Tuning an antibody Fv against a DUF4314 domain-containing protein

The target is a DUF4314 domain-containing protein: MIDFTLVAKLKEQYPTGTRVQLIEMSDPYPVPPLTLGTIRLVDDIGQIHVRWDNGRTLPLNVVEDHFKTIK

The starting Fv, numbered sequentially along each chain, is: VH: QVQLVQSGAEVKKPGASVKVSCKASGYTFTDERIHWVRQAPGQGLEWMGYIKPKNGYTKYAQNFQDRVTMTRDTSISTAYMELSRLRSDDTAVYYCARSRSYLVFVEGMDYWGQGTTVTVSS VL: DIVMSQSPSSLSASVGDRVTITCKSSQSLLFEILEKNFLAWYQQKPGKSPKLLIYWASTRASGVPDRFSGSGSGTDFTLTISSLQPEDFATYYCQQFWRSYTFGQGTKLEIK

Backbone model:
């Protein structure tokens, strides 16, 4: 069951243009730790799509991946 | 109907390895994590790690990191857990369990296999 | 890793009793952005696989009777069975599912 209220909260917290820094990613070929990126959007299943400054586009999962916003 | 069916009981000697299988059905195997959890006789549940079948990513509990390997074969919707250098205190029931991968699906370990008894004789 | 501690380790109760089991985590399980606690409760009967009862600290899994309720936030959590039934005698486990997965040691609920 998809809880769309959770997706709405993520979209509110992580709007397009938010700057982030990766700490740790749950992927065998991760974006390197400490890489910066810009959030493009949060999709309808809660994935956070990022344009990483190194050109990668792997999305973030807020539960599995560790990252922080930069301001 | 979601179902996880595990391979049969194993008897092993100390120093050997065991590989337990977990065949999934009733959902898209690559969408969800598969965990391995063991339970020694009379003891509680001990999380060993998980695999993400879509990309093969594994995360292991610290106690098992040097002895456990989790793999999968997506063509037959099957996950595997291999534990090496077995000791008598590895005697336990080994369970596979599913958890939902995305935030909107995170519901704990909602489906469990029937368990596989592994006995390590001294 | 996050340590999960349950209390009591065991208890005896009669059918119809109200039962409370507590669980404490060494770190907050509250994901503030979502206002969700990444805490689950499981029931296990002898010789059987565990069964998910509660997730997000207070949400009942599908098919779980409403006599089971979860409460708490942050580090302190409670499972309550409001009117114990014969089928509720089992061992209960709390579990954190924030990035790693750690179980409490279990609480055995026995018939008096």
């Amino acid at each position: 069951m998809i809880d769309f209220t959770l997706v709405a909260k993520l979209k509110e917290q992580y709007p397009t243009g938010t700057r982030v820094q990766l700490i740790e990613m749950s992927d065998p070929y991760p974006v390197p730790p400490l890489t910066l990126g810009t959030i493009r959007l949060v999709d309808d299943i809660g994935q956070i799509h990022v344009r990483w400054d190194n050109g990668r586009t792997l999305p973030l999962n807020v539960v599995e991946d560790h990252f922080k916003t930069i301001k | 109907q979601v179902q996880l069916v595990q391979s049969g009981a194993e008897v092993k000697k100390p120093g050997a390895s065991v590989k337990v299988s977990c065949k999934a059905s009733g959902y898209t195997f690559t969408d969800e994590r598969i965990h391995w959890v063991r339970q020694a006789p009379g003891q509680g549940l001990e999380w060993m790690g998980y695999i993400k079948p879509k990309n093969g990513y594994t995360k292991y509990a610290q106690n098992f990191q040097d002895r456990v390997t989790m793999t999968r074969d997506t063509s037959i919707s099957t996950a595997y857990m291999e534990l090496s250098r077995l000791r008598s205190d590895d005697t336990a029931v080994y369970y596979c369990a599913r958890s939902r991968s995305y935030l909107v699906f995170v519901e704990g370990m909602d489906y469990w296999g029937q368990g596989t008894t592994v006995t390590v004789s001294s | 890793d996050i340590v999960m501690s349950q209390s009591p380790s065991s208890l005896s109760a009669s059918v119809g009793d109200r039962v409370t089991i507590t669980c404490k985590s060494s770190q907050s399980l509250l994901f503030e952005i979502l206002e969700k606690n990444f805490l689950a409760w499981y029931q296990q009967k002898p010789g059987k696989s565990p069964k998910l009862l509660i997730y997000w600290a207070s949400t009942r899994a599908s098919g779980v009777p409403d006599r089971f309720s979860g409460s708490g936030s942050g580090t302190d959590f409670t499972l309550t069975i409001s009117s114990l039934q014969p089928e509720d005698f089992a061992t209960y486990y709390c579990q954190q599912f924030w990035r790693s997965y750690t179980f409490g040691q279990g609480t055995k609920l026995e018939i008096k």

All structures here are predicted, and every binding outcome is computed from them rather than measured.

The first mutant combines heavy-chain Y57F and L103M with light-chain F31V, and it is predicted to bind more weakly. F57 keeps the tyrosine's contacts with target S26, D27 and P28. M103 leaves target L10 and V62 for I45 and a backbone hydrogen bond to N61, while the small V31 loses the ring's contact with target V62. The starting design remains the parent, on which new mutants are built until one outperforms it.

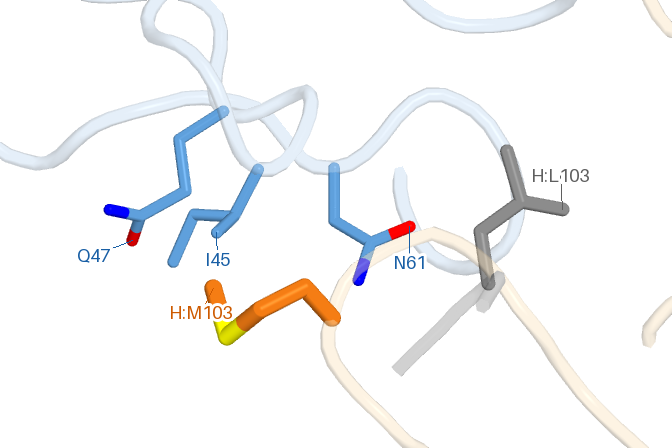
Heavy-chain L103M near target I45, Q47 and N61, with the parent overlaid on the new pose (old side chain gray, new orange, target blue). Only one of the repeated predictions is pictured each time, with dashes for its possible hydrogen bonds; the description keeps to bonds found in a majority of the models.

Pairing heavy-chain Y57I with light-chain E35W gives a large predicted loss. It removes both the ring lying against target S26 to P28 and the salt bridge to target K9. The mutant cannot be placed reliably, so its own contacts are unknown.

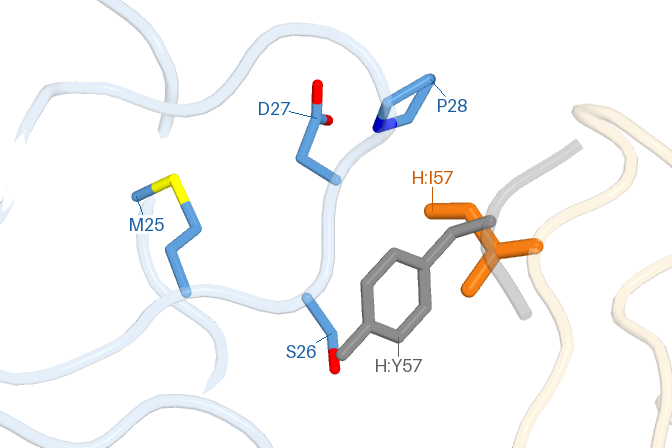
Heavy-chain Y57I beside target M25 to P28.

Heavy-chain R33H, Y102F and V104R together leave predicted binding about the same. H33 replaces a salt bridge to target E64 with a hydrogen bond. F102 moves from target I45 and Q47 to L10 and N61 to V63, while R104 gives up valine's packing against target I2 and I45, only grazing M1 and I2. Gains and losses may cancel, and the parent stays.

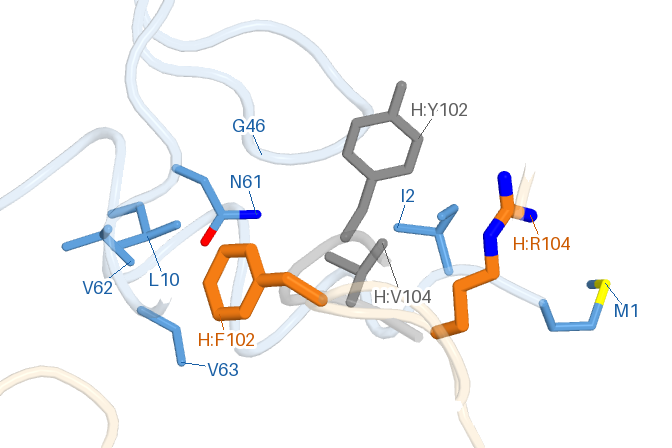
Heavy-chain Y102F and V104R with target M1, I2, L10 and N61 to V63.

With heavy-chain N55G and Y57K plus light-chain K36I, the modelled interaction gets weaker. In the parent, N55 hydrogen-bonds to target D27 and joins Y57 against target P28, while K36 touches target L6. Disturbing these contacts could explain the loss, but the new pose is too uncertain to tell.

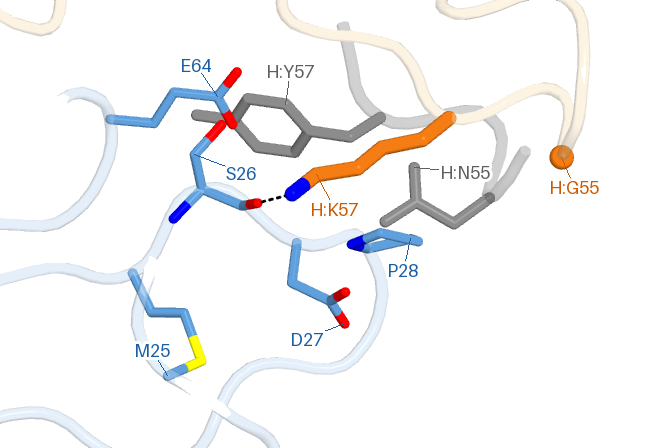
Heavy-chain N55G and Y57K near target M25 to P28.

Heavy-chain Y57R with light-chain R99H comes out far behind in the prediction. Again there is no trustworthy pose. The original residues rest against target S26 to P28 and H66, respectively. Aromatic rings stack well on proline, which may be why each mutant lacking a ring at position 57 fares poorly, although none changes that position alone.

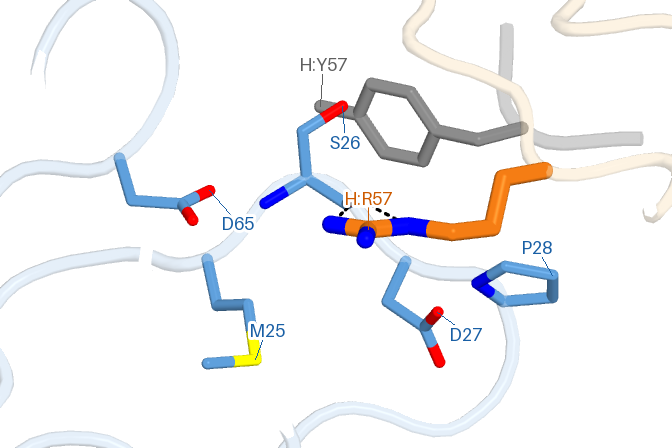
Heavy-chain Y57R with target M25 to P28 and D65.

Light-chain I33L and R99S are predicted to weaken binding. L33 keeps target Q13 and Y14 and adds L10, but the short S99 no longer reaches target H66, which seems the likelier cost.

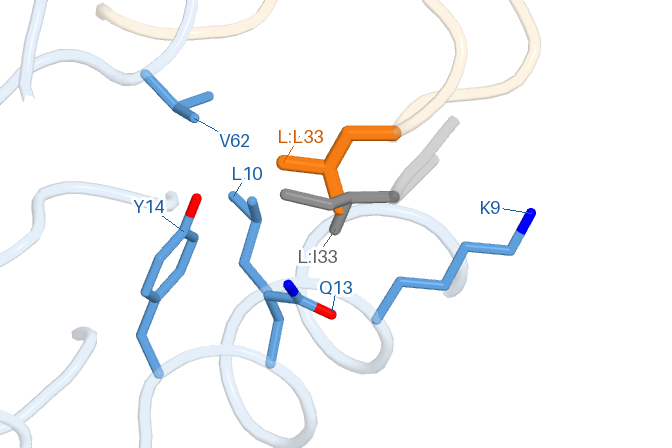
Light-chain I33L among target L10, Q13 and Y14.

Light-chain W56L and R99W bring a predicted loss. Position 56 has no stable target contact before or after. W99 retains target H66, adds a hydrogen bond to it and also touches D65, so the contacts do not explain this result.

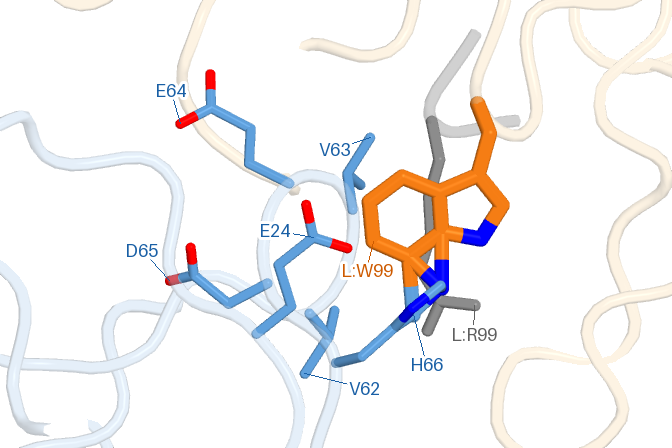
Light-chain R99W beside target V62 to H66.

The mutant carrying heavy-chain L103V and V106S is predicted to bind more tightly. Position 103 shifts from target L10 and V62 to V63, and position 106 loses its glancing contact with target V63. Elsewhere, heavy-chain Y102 gains a hydrogen bond to target Q47, heavy-chain F105 reaches target I45, and light-chain R99 bonds to the backbone of target V63. The smaller side chains may therefore help indirectly, by letting CDR-H3, the third heavy-chain binding loop, settle differently. This mutant becomes the parent.

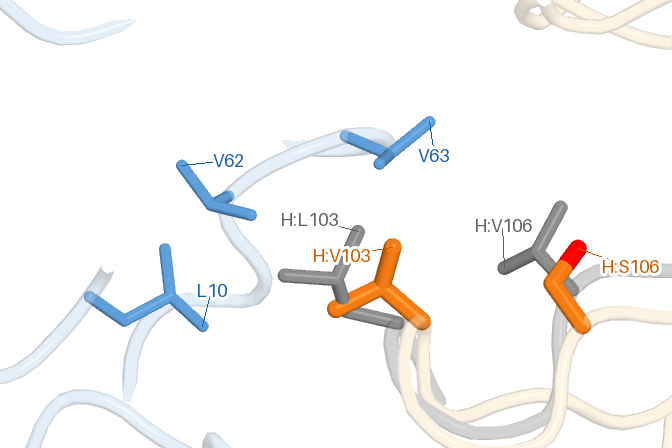
Heavy-chain L103V and V106S with target L10, V62 and V63.

Adding heavy-chain E107R and G108Q with light-chain F31H makes the modelled interaction stronger. E107 only brushes target M1, whereas R107 forms a salt bridge with target E64. Q108 skims target M1, and H31 keeps the contact with target V62. Heavy-chain V104 also gains packing against target F4 and a backbone hydrogen bond with target I45. Offering a positive charge to an acidic patch is a plausible cause, though it is not tested alone. All three substitutions pass into the new parent.

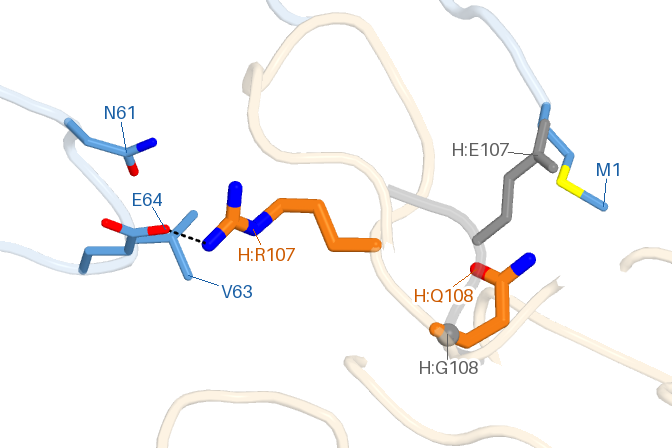
Heavy-chain E107R and G108Q with target M1, N61, V63 and E64.

Heavy-chain V104P and F105W with light-chain I33V come out behind in the prediction. V104 nestles among target I2, F4, V7 and I45 and pairs its backbone with target D3 and I45. Proline, which has no backbone NH, loses those bonds and moves to target G46, N61 and V62. W105 trades target I2 for L6, V7 and G46, and V33 loses target Y14.

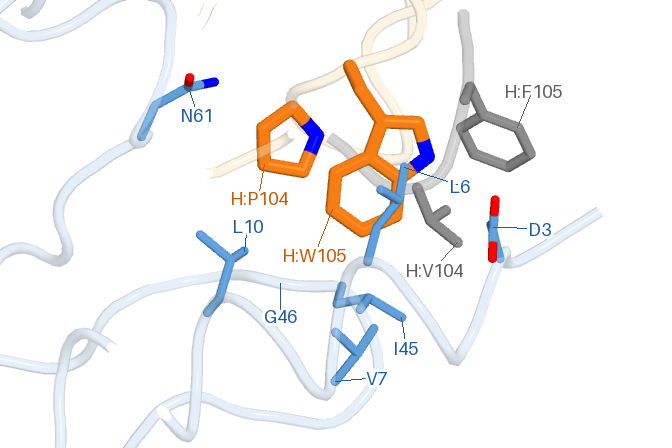
Heavy-chain V104P and F105W near target D3, L6, V7 and I45, with the parent overlaid on the new pose.

Combining heavy-chain F105W with light-chain I33V and W98L yields a large predicted loss. W105 leaves target I2 to spread over L6, V7, L10, G46 and V63. V33 keeps its neighbours, and L98 loses a faint contact with target V63. Hydrogen bonds from heavy-chain N55 and S101 to target D27 and N61 disappear, suggesting that broader local packing can come at a price elsewhere.

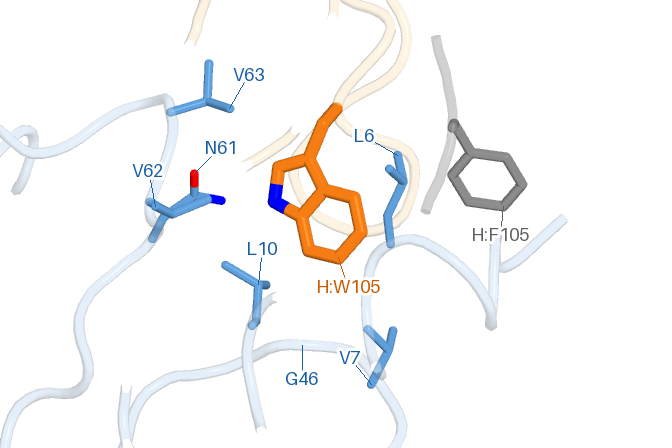
Heavy-chain F105W near target L6, V7, L10 and V63, with the parent overlaid on the new pose.

Heavy-chain Y102R and F105W weaken the modelled interaction. R102 gives up the tyrosine's packing against target I45 and Q47, making only marginal contact. W105 lies across the target's N-terminal segment, I45 and G46, but heavy-chain V103 leaves target L10 and V62, and heavy-chain S101 loses its bond to target N61. The bulkier ring may be displacing the loop.

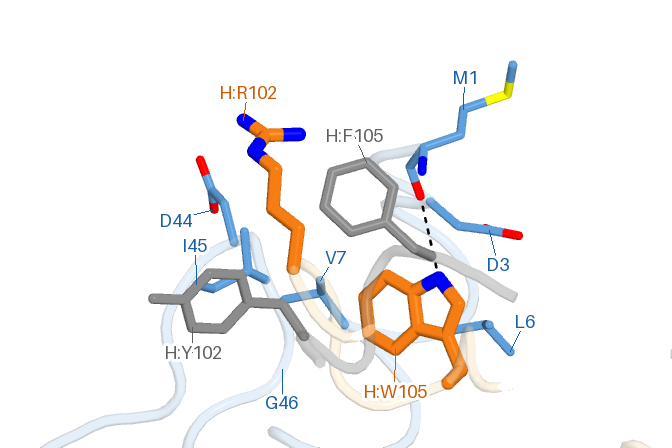
Heavy-chain Y102R and F105W near target M1, D3, L6 and I45, with the parent overlaid on the new pose.

A mutant with heavy-chain F105Y and S106V plus light-chain H31F is predicted to bind far more weakly. In the current parent, S106 hydrogen-bonds to the backbone of target M1 through both its hydroxyl and its own backbone, and valine keeps neither bond. Y105 slips off target I2, while F31 still meets target V62. A loosened hold on the target's N-terminus is the likely explanation.

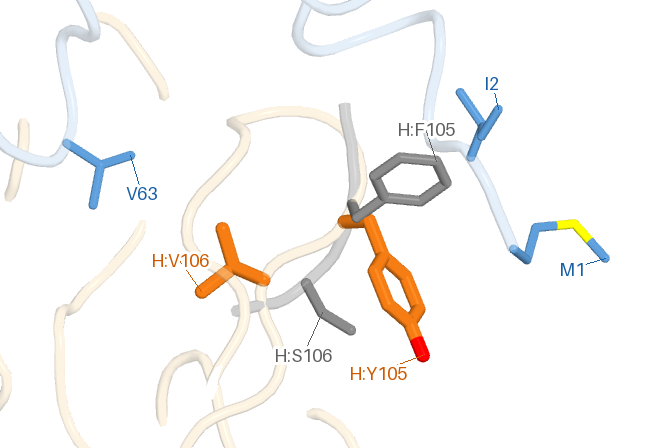
Heavy-chain F105Y and S106V with target M1, I2 and V63.

Heavy-chain F105V and D110S with light-chain R99N fall far behind in the prediction. V105 still touches target I2, but S110 loses target M1. N99 forfeits arginine's hydrogen bonds to target H66 and the V63 backbone, probably because it is too short.

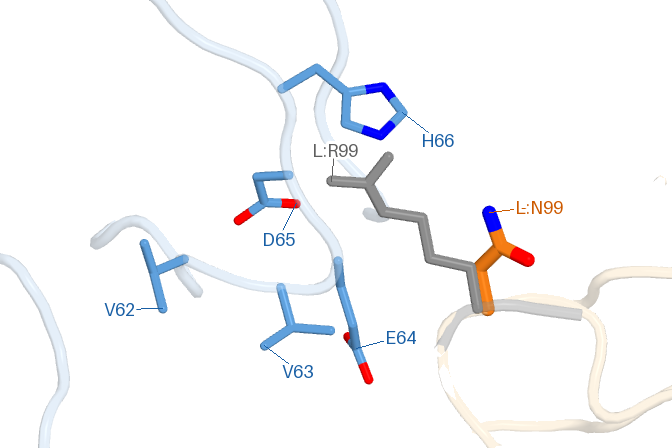
Light-chain R99N beside target V62 to H66.

Heavy-chain V104P with light-chain W98L is predicted to weaken binding greatly. Position 98 grazes target V63 either way, whereas P104 again abandons valine's hydrophobic contacts and backbone bonds for target G46, N61 and V62. Heavy-chain K52, N55 and S101 also lose hydrogen bonds, so the disturbance appears to spread beyond CDR-H3.

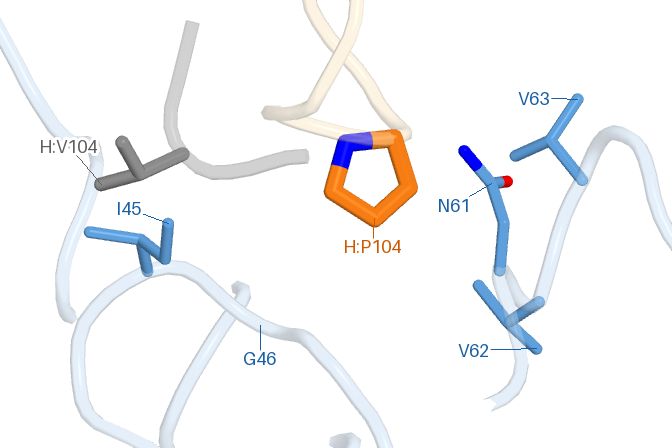
Heavy-chain V104P near target I45, G46, N61 and V62, with the parent overlaid on the new pose.

The best design carries heavy-chain L103V, V106S, E107R and G108Q with light-chain F31H, and comes out far ahead of the start in the prediction: VH: QVQLVQSGAEVKKPGASVKVSCKASGYTFTDERIHWVRQAPGQGLEWMGYIKPKNGYTKYAQNFQDRVTMTRDTSISTAYMELSRLRSDDTAVYYCARSRSYVVFSRQMDYWGQGTTVTVSS VL: DIVMSQSPSSLSASVGDRVTITCKSSQSLLHEILEKNFLAWYQQKPGKSPKLLIYWASTRASGVPDRFSGSGSGTDFTLTISSLQPEDFATYYCQQFWRSYTFGQGTKLEIK

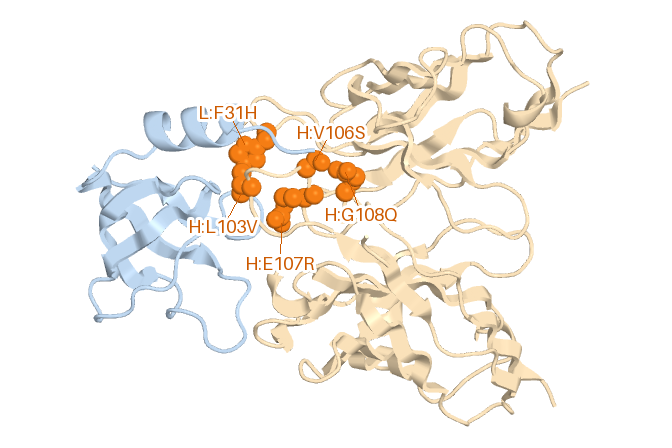
The final complex, with the target pale blue, the binder pale orange and the substituted side chains as orange spheres.

Against this target, the predictions favor a CDR-H3 with compact side chains and a backbone free to form hydrogen bonds. Heavy-chain V103 covers target L10 and V62, V104 fits among target I2, F4, V7 and I45, F105 meets target I2, and the small, polar S106 holds target M1. They also favor positive charge around target E64, from heavy-chain R33, K52 and R107, and an aromatic heavy-chain residue 57 beside N55 at target S26 to P28. On the light chain, the preferred design has a ring at position 31 for target V62, an acidic E35 for target K9 and the long R99 for target V63 and H66.

Because the substitutions come in groups, these preferences are inferences. With that caution, the predictions argue against proline at heavy-chain 104, a non-aromatic residue at heavy-chain 57, and replacing heavy-chain F105 or light-chain R99, even with a tryptophan that touches more of the target.